# Mutating a minibinder against an organic hydroperoxide resistance protein

A histidine marked the middle of this binding site, on a helix that ran alongside an exposed β-strand. The target was the organic hydroperoxide resistance protein from Opitutaceae, and the binder was a 64-residue minibinder. All the structures and outcomes here came from computation, and none was measured.

Target sequence: MRVWCGGAGASPGLIHLIHRKYMSTSLPPIAETISQGGRAGSVETSEEGFNLHFKAPSEKNPQGLTPEHLFGAAWAACFNGAVKYIAKESGHADEGITVTARVQLHPNGPQPFSVELLVSIPDLDEHKAQHVVNKAHAMCAYSKATKGNVSVKITLD

Starting binder: GRRRSFEFDPEAERALEEASEYADDEEAMSAIFEETFGDDLSPEEYADNLDIFLDYAQVLAELQ

A model of the two together, with the target as the first chain:
Amino acid sequence: MRVWCGGAGASPGLIHLIHRKYMSTSLPPIAETISQGGRAGSVETSEEGFNLHFKAPSEKNPQGLTPEHLFGAAWAACFNGAVKYIAKESGHADEGITVTARVQLHPNGPQPFSVELLVSIPDLDEHKAQHVVNKAHAMCAYSKATKGNVSVKITLD
Amino acid sequence: GRRRSFEFDPEAERALEEASEYADDEEAMSAIFEETFGDDLSPEEYADNLDIFLDYAQVLAELQ
Repeated sequence: MRVWCGGAGASPGLIHLIHRKYMSTSLPPIAETISQGGRAGSVETSEEGFNLHFKAPSEKNPQGLTPEHLFGAAWAACFNGAVKYIAKESGHADEGITVTARVQLHPNGPQPFSVELLVSIPDLDEHKAQHVVNKAHAMCAYSKATKGNVSVKITLD
Repeated sequence: GRRRSFEFDPEAERALEEASEYADDEEAMSAIFEETFGDDLSPEEYADNLDIFLDYAQVLAELQ
């Protein structure tokens, strides 16, 4: 009987090789999104994911939904991941960690915009939490990409 | 609640880069901090921001 171990007839070693190939492939895949209609339009992923329609700020919806929300969301998610990684590496729980991003445009200022990151790390003393956040800021791709051109205020909440 | 914060603006980032070159010399790092921020902070803000500055400069130095 040829080995059909409930699968496609691959031996355990071949299954591991296939998984290692996919898991150890080169650079991460390109994230692709499409904008149509600018700040009054929409953005969507090229594949399954999201489709968002922007809404200008108004009296009824003072914040709207703007490109700055997406910038803030991306940075907050990346920063949250960095904080979780460092907290876990240091032996601390990573549950309940939140990062809130506040993005403000400065049309007449010396910098194009500024960001505030409000970071909450439950049950970690203030000094250790600050060290975790400092390391996260040093490693976060968005922090690195904006260094020297964007003010980032980081607040422990 | 009471919050701790530090602003990593372009001037602060330049000072942090400079200070990271002196990571084993707290007096040198503190002098760079004082030159950059010393006139604009209350005593409590000064202590908190200095502590954050020194720690981040050390983090930068360790990454190099």

In the starting model, the binder's Arg4, Phe6 and Phe8 formed backbone hydrogen bonds with the target's Leu156, Ile154 and Val152, respectively. The binder's first helix reached that histidine, His137, and the loop around the target's Lys147. Its third helix lay along the target helix from Gln130 to Ala138.

Each round mutated the best design so far, called the template. All mutated positions belong to the binder.

## Round 1: Glu7→Thr

Glu7→Thr was predicted to bind more tightly than the starting design. On the binder's strand, glutamate had rested against the target's Ser151 and Lys153, whereas threonine only grazed those residues and Val152.

The contacts therefore did not explain the gain. Threonine is β-branched and suits an extended backbone, so it may have steadied the strand for pairing with the target. This variant became the template.

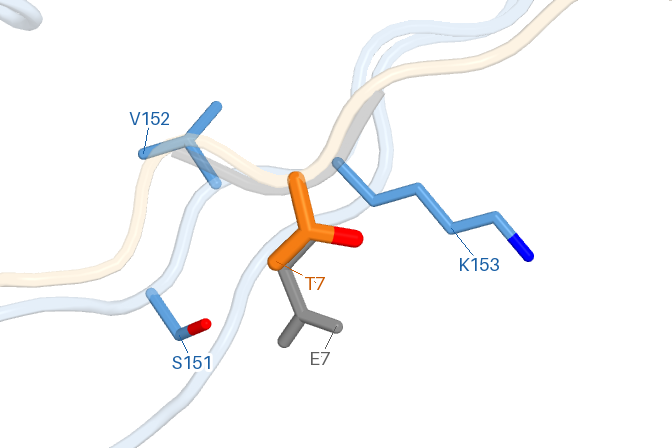
Glu7→Thr beside the target's Ser151, Val152 and Lys153, with the old side chain in gray, the new one in orange and target residues in blue. Throughout, dashed lines are the polar contacts of just the one model drawn; a bond that most other predictions lack is treated as absent in the text.

## Round 2: Phe8→Tyr

The calculation disfavored Phe8→Tyr. The strand's phenylalanine had nestled against the target's His137 and Ile154. Tyrosine kept those contacts and the backbone bond to Val152, leaned on Val152 as well, and hydrogen-bonded to the target's Asn134. Meanwhile, the binder's Glu13 lost its hydrogen bond to His137.

A hydroxyl must shed water to enter an interface, and this one may have cost more than it recovered. The template kept Phe8.

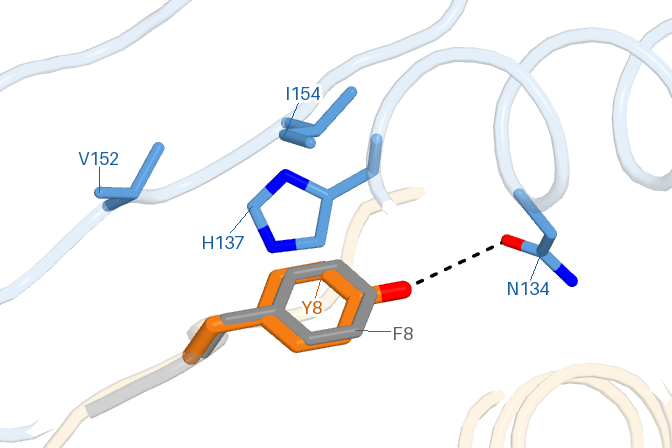
Phe8→Tyr among the target's Asn134, His137, Val152 and Ile154.

## Round 3: Asp9→Glu and Ile52→Met

Together, Asp9→Glu and Ile52→Met were predicted to weaken binding. In the loop after the binder's strand, glutamate touched the target's Ser151 much as aspartate had. In the third helix, methionine kept isoleucine's contact with the target's Gln130 and added a backbone hydrogen bond to Asn134.

Small gains appeared along the strand, while the binder's Glu13 lost its bond to His137 and Glu17 drew back from the target's Lys147. Both new side chains were more flexible and perhaps costlier to hold still, but neither could be blamed alone. The pair was dropped.

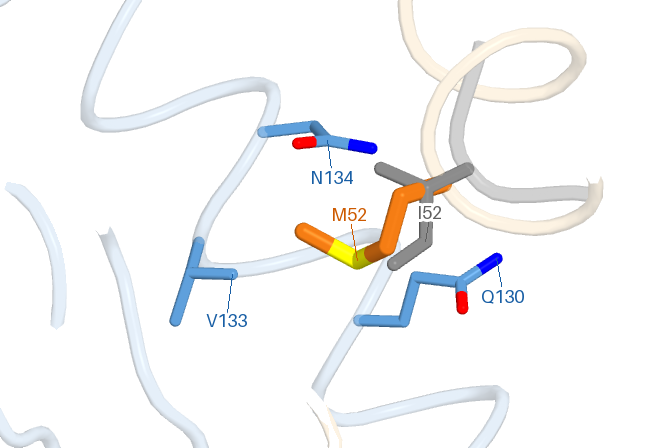
Ile52→Met near the target's Gln130, Val133 and Asn134.

## Round 4: Phe8→Met and Glu17→Lys

With Phe8→Met and Glu17→Lys, the binder was predicted to bind far more weakly. No reliable complex emerged, so only the old contacts offered clues.

Methionine removed the flat ring that had lain against the target's His137 and Ile154. Lysine put a positive charge on the first helix, where Glu17 had formed a salt bridge with the target's Lys147. Poorer packing, repulsion or both could have been responsible, and the template stood.

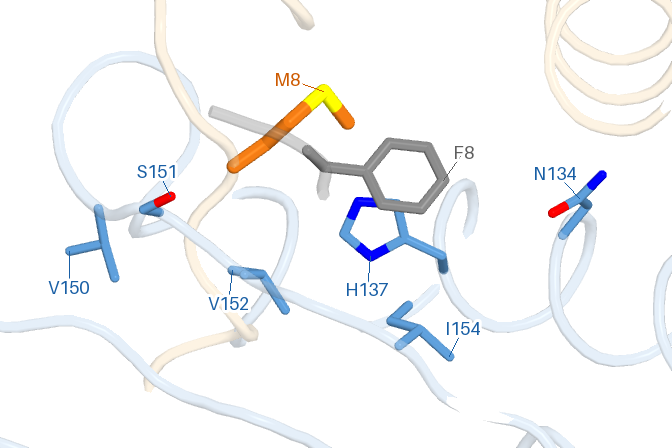
Phe8→Met, with the variant laid onto the earlier design's pose, beside the target's Asn134, His137, Val150, Ser151, Val152 and Ile154.

## Round 5: Arg3→Met and Thr7→Leu

Arg3→Met with Thr7→Leu left predicted binding about the same. Arg3, in the loop before the strand, had formed a salt bridge with the target's Asp157 but also sat near the like-charged Arg102. Methionine gave up both the attraction and the repulsion, settling against Leu118, Thr155 and Asp157. Leucine made firmer contact with the target's Lys153 than threonine had.

The binder's Arg2 gained a salt bridge to the target's Glu126, while Glu13 lost its bond to His137. The trades apparently balanced, and neither mutation was kept.

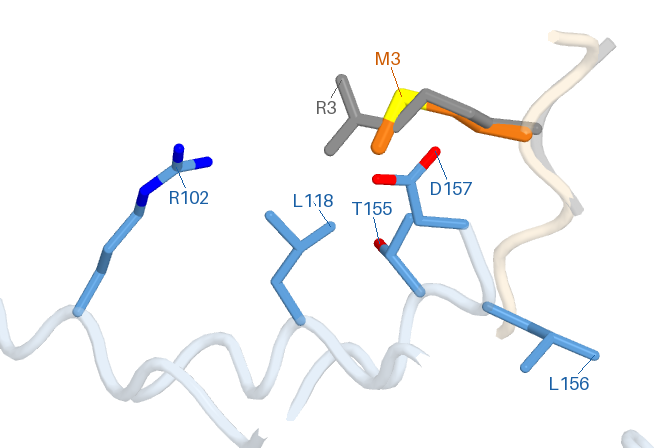
Arg3→Met with the target's Arg102, Leu118, Thr155, Leu156 and Asp157.

## Round 6: Ala47→Glu

The calculation was indifferent to Ala47→Glu. Neither residue at this third-helix position made lasting contact with the target, so the new charge probably faced solvent. A backbone hydrogen bond appeared between the binder's Ile52 and the target's Asn134, without evident benefit. The template retained alanine.

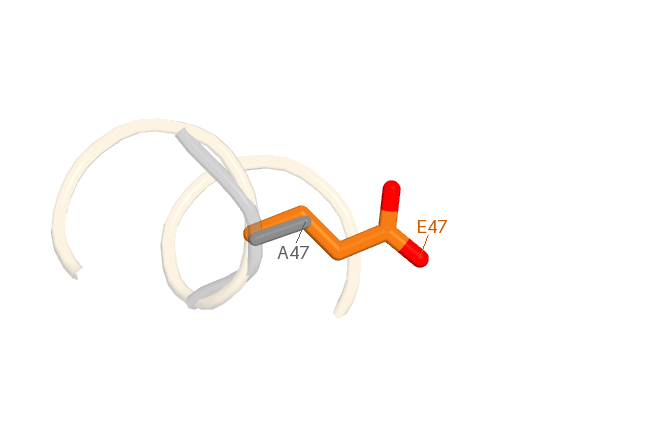
Ala47→Glu, with no target residue close enough to be drawn.

## Round 7: Phe8→Ser and Glu17→Asp

Phe8→Ser plus Glu17→Asp was strongly disfavored by the calculation. Serine preserved the backbone bond to the target's Val152 but was too small to reach His137 and Ile154. Aspartate preserved the salt bridge to the target's Lys147, though it no longer lay snugly against that side chain. The binder's Glu13 switched from His137 to the backbone of Gly148.

Since the backbone bond and salt bridge survived, lost packing seemed the likeliest cause, although this pair could not show which position mattered more. Both mutations were discarded.

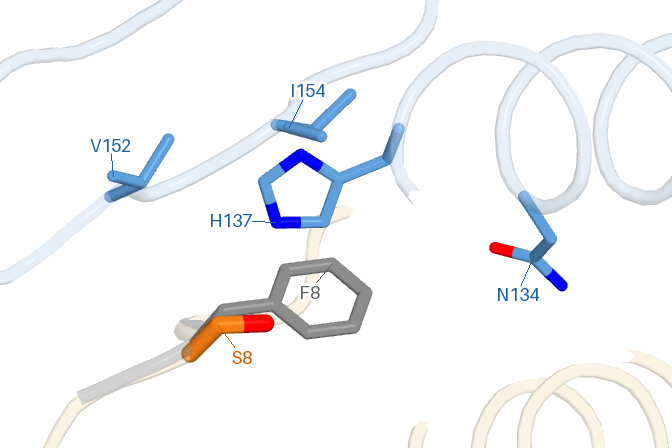
Phe8→Ser facing the target's Asn134, His137, Val152 and Ile154.

## Round 8: Leu60→Gln

Predicted binding was essentially unchanged by Leu60→Gln. Leucine, in the third helix, had no consistent target partner, and glutamine merely brushed the target's Lys147.

The binder's Glu17 lost its salt bridge to Lys147, and Glu13 again traded His137 for Gly148. That this cost nothing apparent suggested that these polar contacts were replaceable. Leu60 stayed in the template.

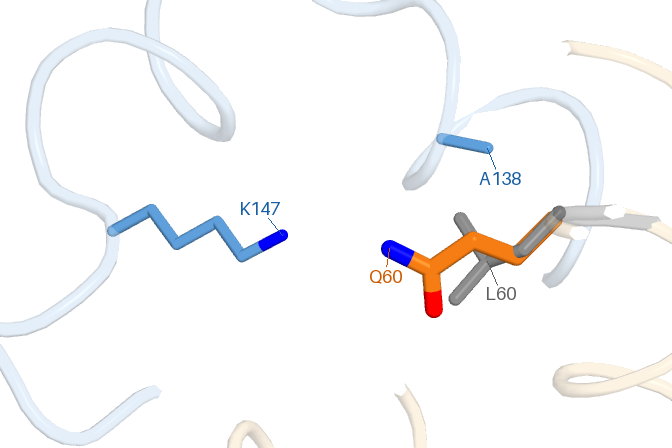
Leu60→Gln near the target's Ala138 and Lys147.

## Round 9: Arg4→Tyr and Phe8→Tyr

The variant carrying Arg4→Tyr and Phe8→Tyr was predicted to bind more weakly. Just ahead of the strand, Tyr4 kept the backbone bond to the target's Leu156 and still touched Glu126, but it could not replace arginine's salt bridge to that glutamate.

Tyr8 lay against the target's His137, Val152 and Ile154, this time without bonding to Asn134. Phe8→Tyr had already been disfavored alone, so the cost of losing Arg4 remained unclear. The template was unchanged.

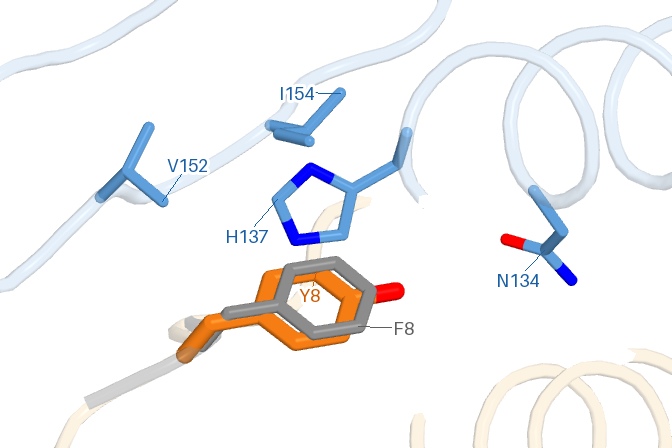
Phe8→Tyr surrounded by the target's Asn134, His137, Val152 and Ile154.

## Round 10: Ile52→Leu and Leu63→Lys

Weaker binding was predicted for Ile52→Leu with Leu63→Lys. Leu52 extended isoleucine's contact with the target's Gln130 to include Asn134. At the end of the third helix, Leu63 had only skimmed the target's Ala138. Lysine hydrogen-bonded to that residue's backbone but came close to the target's Lys144.

Repulsion between the lysines was a plausible cause, though the altered shape at position 52 could also have contributed. Neither was carried forward.

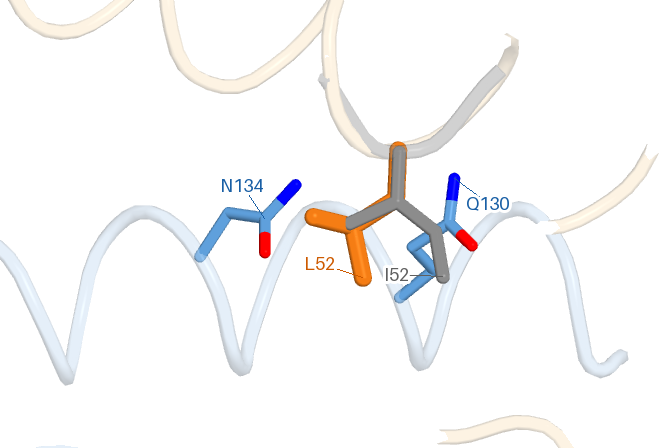
Ile52→Leu against the target's Gln130 and Asn134.

## Round 11: Phe6→Ile and Asp55→Thr

The calculation heavily disfavored Phe6→Ile with Asp55→Thr. It could not place the binder with any certainty. Asp55, in the third helix, had hydrogen-bonded to the target's His131 and Asn134, a role that a neutral threonine might fill poorly.

Phe6 had engaged the target's Ile154 through its backbone, which isoleucine could in principle do too, so its ring may have supported the binder's own fold. The two effects could not be separated, and the template kept both original residues.

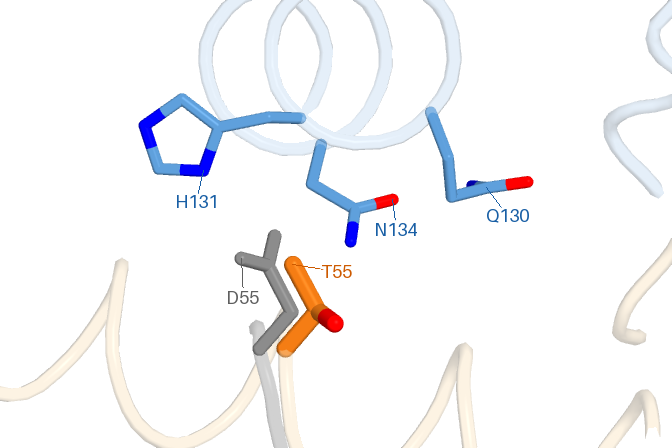
Asp55→Thr beside the target's Gln130, His131 and Asn134.

## Round 12: Asp9→Ala

Asp9→Ala was neither favored nor disfavored by the calculation. Aspartate had rested on the target's Ser151, which alanine scarcely reached. Both the charge and the closer contact thus appeared dispensable at this loop position. With no gain, the mutation was not adopted.

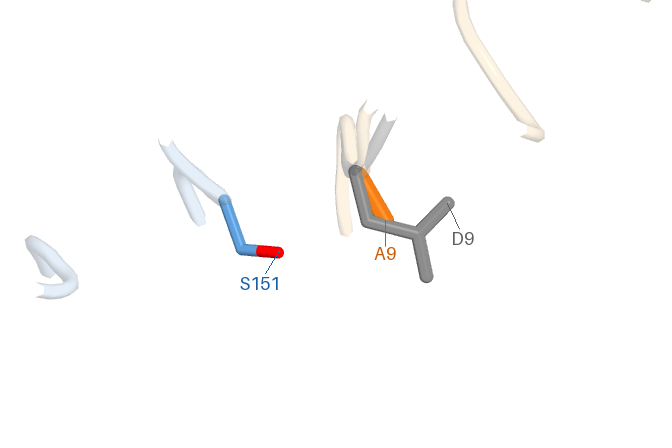
Asp9→Ala next to the target's Ser151.

## Round 13: Ser5→Gln and Thr7→Phe

Combining Ser5→Gln and Thr7→Phe gave a binder predicted to bind more weakly. Glutamine touched the target's Lys153 and Thr155, as serine had. Phenylalanine spread over Ser151, Val152 and Lys153, where threonine had made only light contact.

The binder's Asp9 lost touch with Ser151, and Glu13 moved from His137 to Gly148. Extra bulk on this face of the strand may have shifted the neighboring loop, but the contacts gave no firm explanation. The template remained as it was.

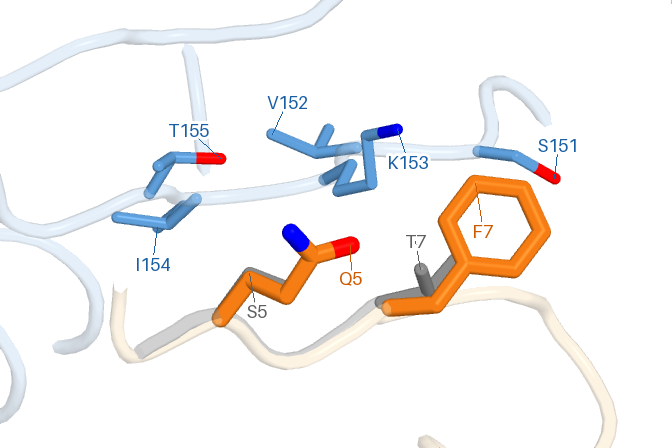
Ser5→Gln and Thr7→Phe along the target's Ser151, Val152, Lys153, Ile154 and Thr155.

## Round 14: Phe8→Ser

On its own, Phe8→Ser was predicted to bind far more weakly. The model offered no trustworthy binding arrangement once the ring that had met the target's His137 and Ile154 was gone.

This isolated a mutation from round 7 and showed that it sufficed for a large predicted loss. The ring probably anchored the binder between the target's helix and strand, and it stayed in the template.

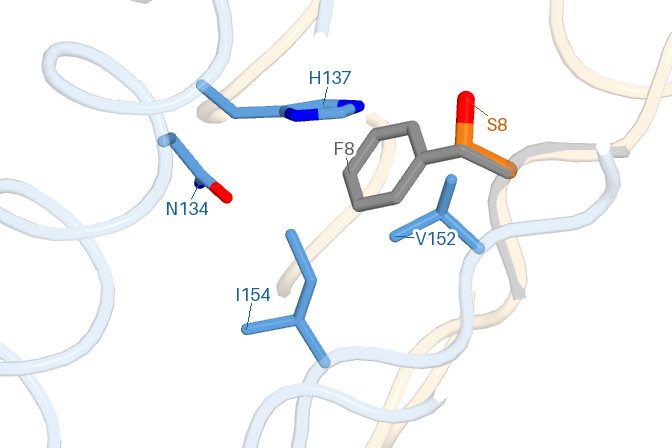
Phe8→Ser opposite the target's Asn134, His137, Val152 and Ile154.

## Round 15: Arg3→Val and Asp9→Pro

A steep fall in predicted binding followed Arg3→Val with Asp9→Pro. Valine lost the salt bridge to the target's Asp157 and only glanced off Thr155 and Leu156. Proline hardly met the target's Ser151.

The salt bridge had been lost without net harm in round 5, although methionine supplied packing there that valine lacked. Proline also removed a backbone NH and stiffened the loop directly between Phe8 and Pro10, possibly distorting it. Neither mutation was tested alone, and both were dropped.

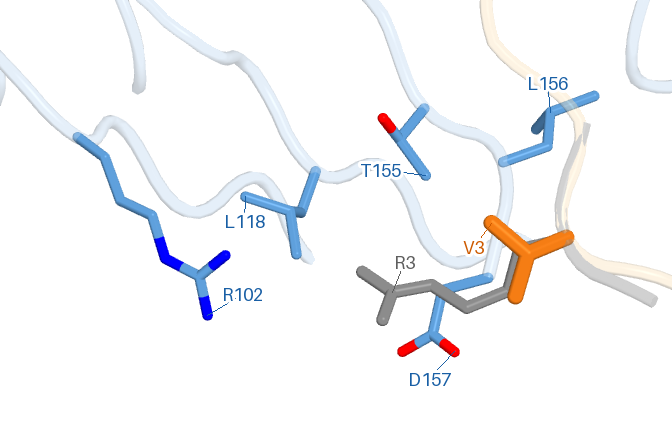
Arg3→Val near the target's Arg102, Leu118, Thr155, Leu156 and Asp157.

## Round 16: Phe6→Gln and Glu17→His

Phe6→Gln with Glu17→His was sharply disfavored by the calculation. No dependable bound structure was found. Histidine lacked the negative charge that had paired with the target's Lys147, but round 8 had lost that salt bridge harmlessly.

Suspicion therefore leaned toward Phe6, on the strand opposite the target's Ile154. Both variants lacking its ring fared very badly, though each carried a second mutation. The template was retained.

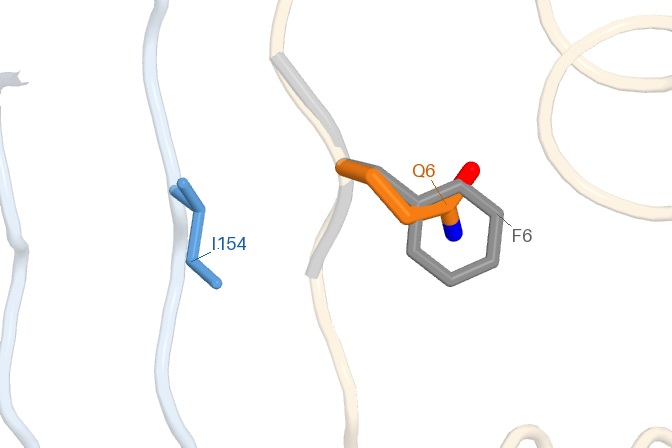
Phe6→Gln across from the target's Ile154.

## Round 17: Tyr56→Ala

Tyr56→Ala made no appreciable difference to predicted binding. From the third helix, tyrosine had covered the target's Asn134, His137 and Ala138, whereas alanine reached only Asn134.

The binder's Val59 and the backbone of Ile52 picked up contacts with Asn134, perhaps compensating as the helix settled. Unlike Phe8, this aromatic neighbor of His137 appeared expendable, but the template kept it.

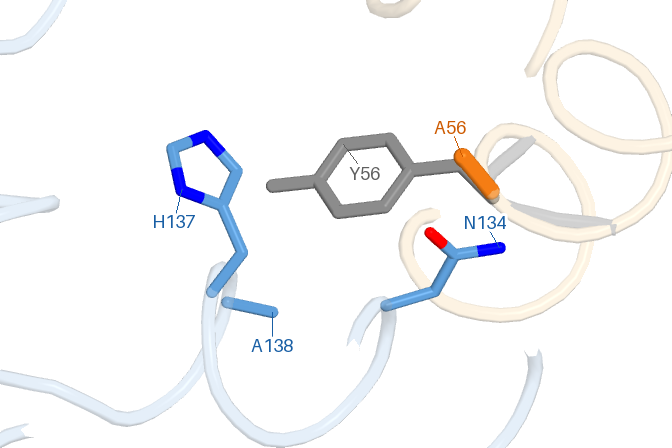
Tyr56→Ala beside the target's Asn134, His137 and Ala138.

## Round 18: Asp9→Ser and Leu16→Ala

Asp9→Ser with Leu16→Ala was predicted to bind more tightly. Serine touched the target's Ser151 more lightly than aspartate had, and position 16, in the first helix, made no persistent target contact before or after. The binder's Ile52 gained its backbone bond to Asn134, while Tyr56 left Ala138.

These shifts did not explain the gain, since that bond had also appeared in neutral rounds. Serine may have suited the start of the helix, or alanine may have let the helices settle differently. The credit belonged to the pair, which entered the template.

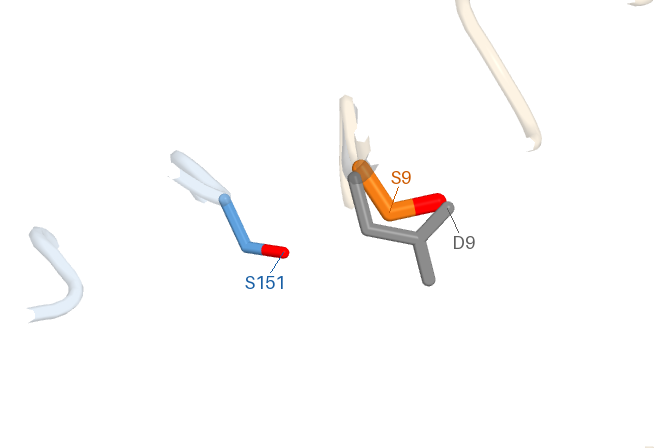
Asp9→Ser alongside the target's Ser151.

## The final design

The best design overall was the one from round 18, carrying Glu7→Thr, Asp9→Ser and Leu16→Ala. It was predicted to bind far more tightly than the starting binder, with a confidently modelled interface.

Final binder: GRRRSFTFSPEAERAAEEASEYADDEEAMSAIFEETFGDDLSPEEYADNLDIFLDYAQVLAELQ

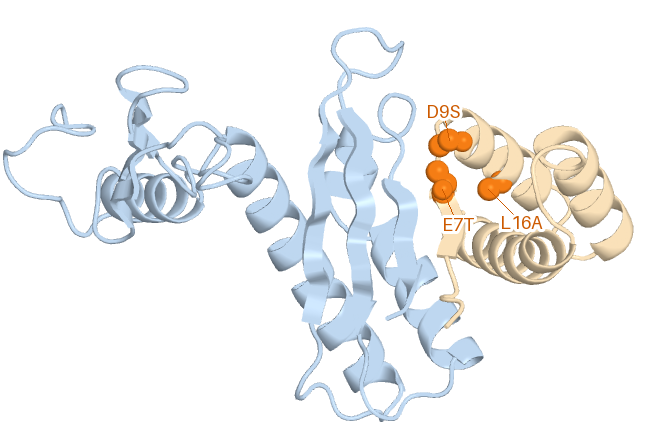
The whole final complex, with the target in pale blue, the binder in pale orange and the side chains that differ from the start as orange spheres.

## What this target wants from a binder

The predictions favored a strand paired with the target's Val152, Ile154 and Leu156, with phenylalanine at binder position 8 against His137 and Ile154. Serine there was very costly, and even tyrosine was disfavored. Phe6 also looked worth keeping, as did Asp55 for its hydrogen bonds to the target's His131 and Asn134, though the evidence for both came from paired mutations.

Beside that anchor, the calculation favored modest side chains: threonine at binder position 7, and serine at 9 together with alanine at 16. The best design also kept Arg3 and Arg4 opposite the target's Asp157 and Glu126, Glu13 and Glu17 near Lys147, and Ile52 against Gln130, although several of those salt bridges appeared replaceable. Binder positions 47, 56 and 60 tolerated the substitutions tried.

The combinations to avoid, on these predictions, included those that enlarged both positions 5 and 7, put proline at 9, or brought lysine near the target's Lys144 or Lys147. Additional contacts alone were a poor guide to tighter predicted binding.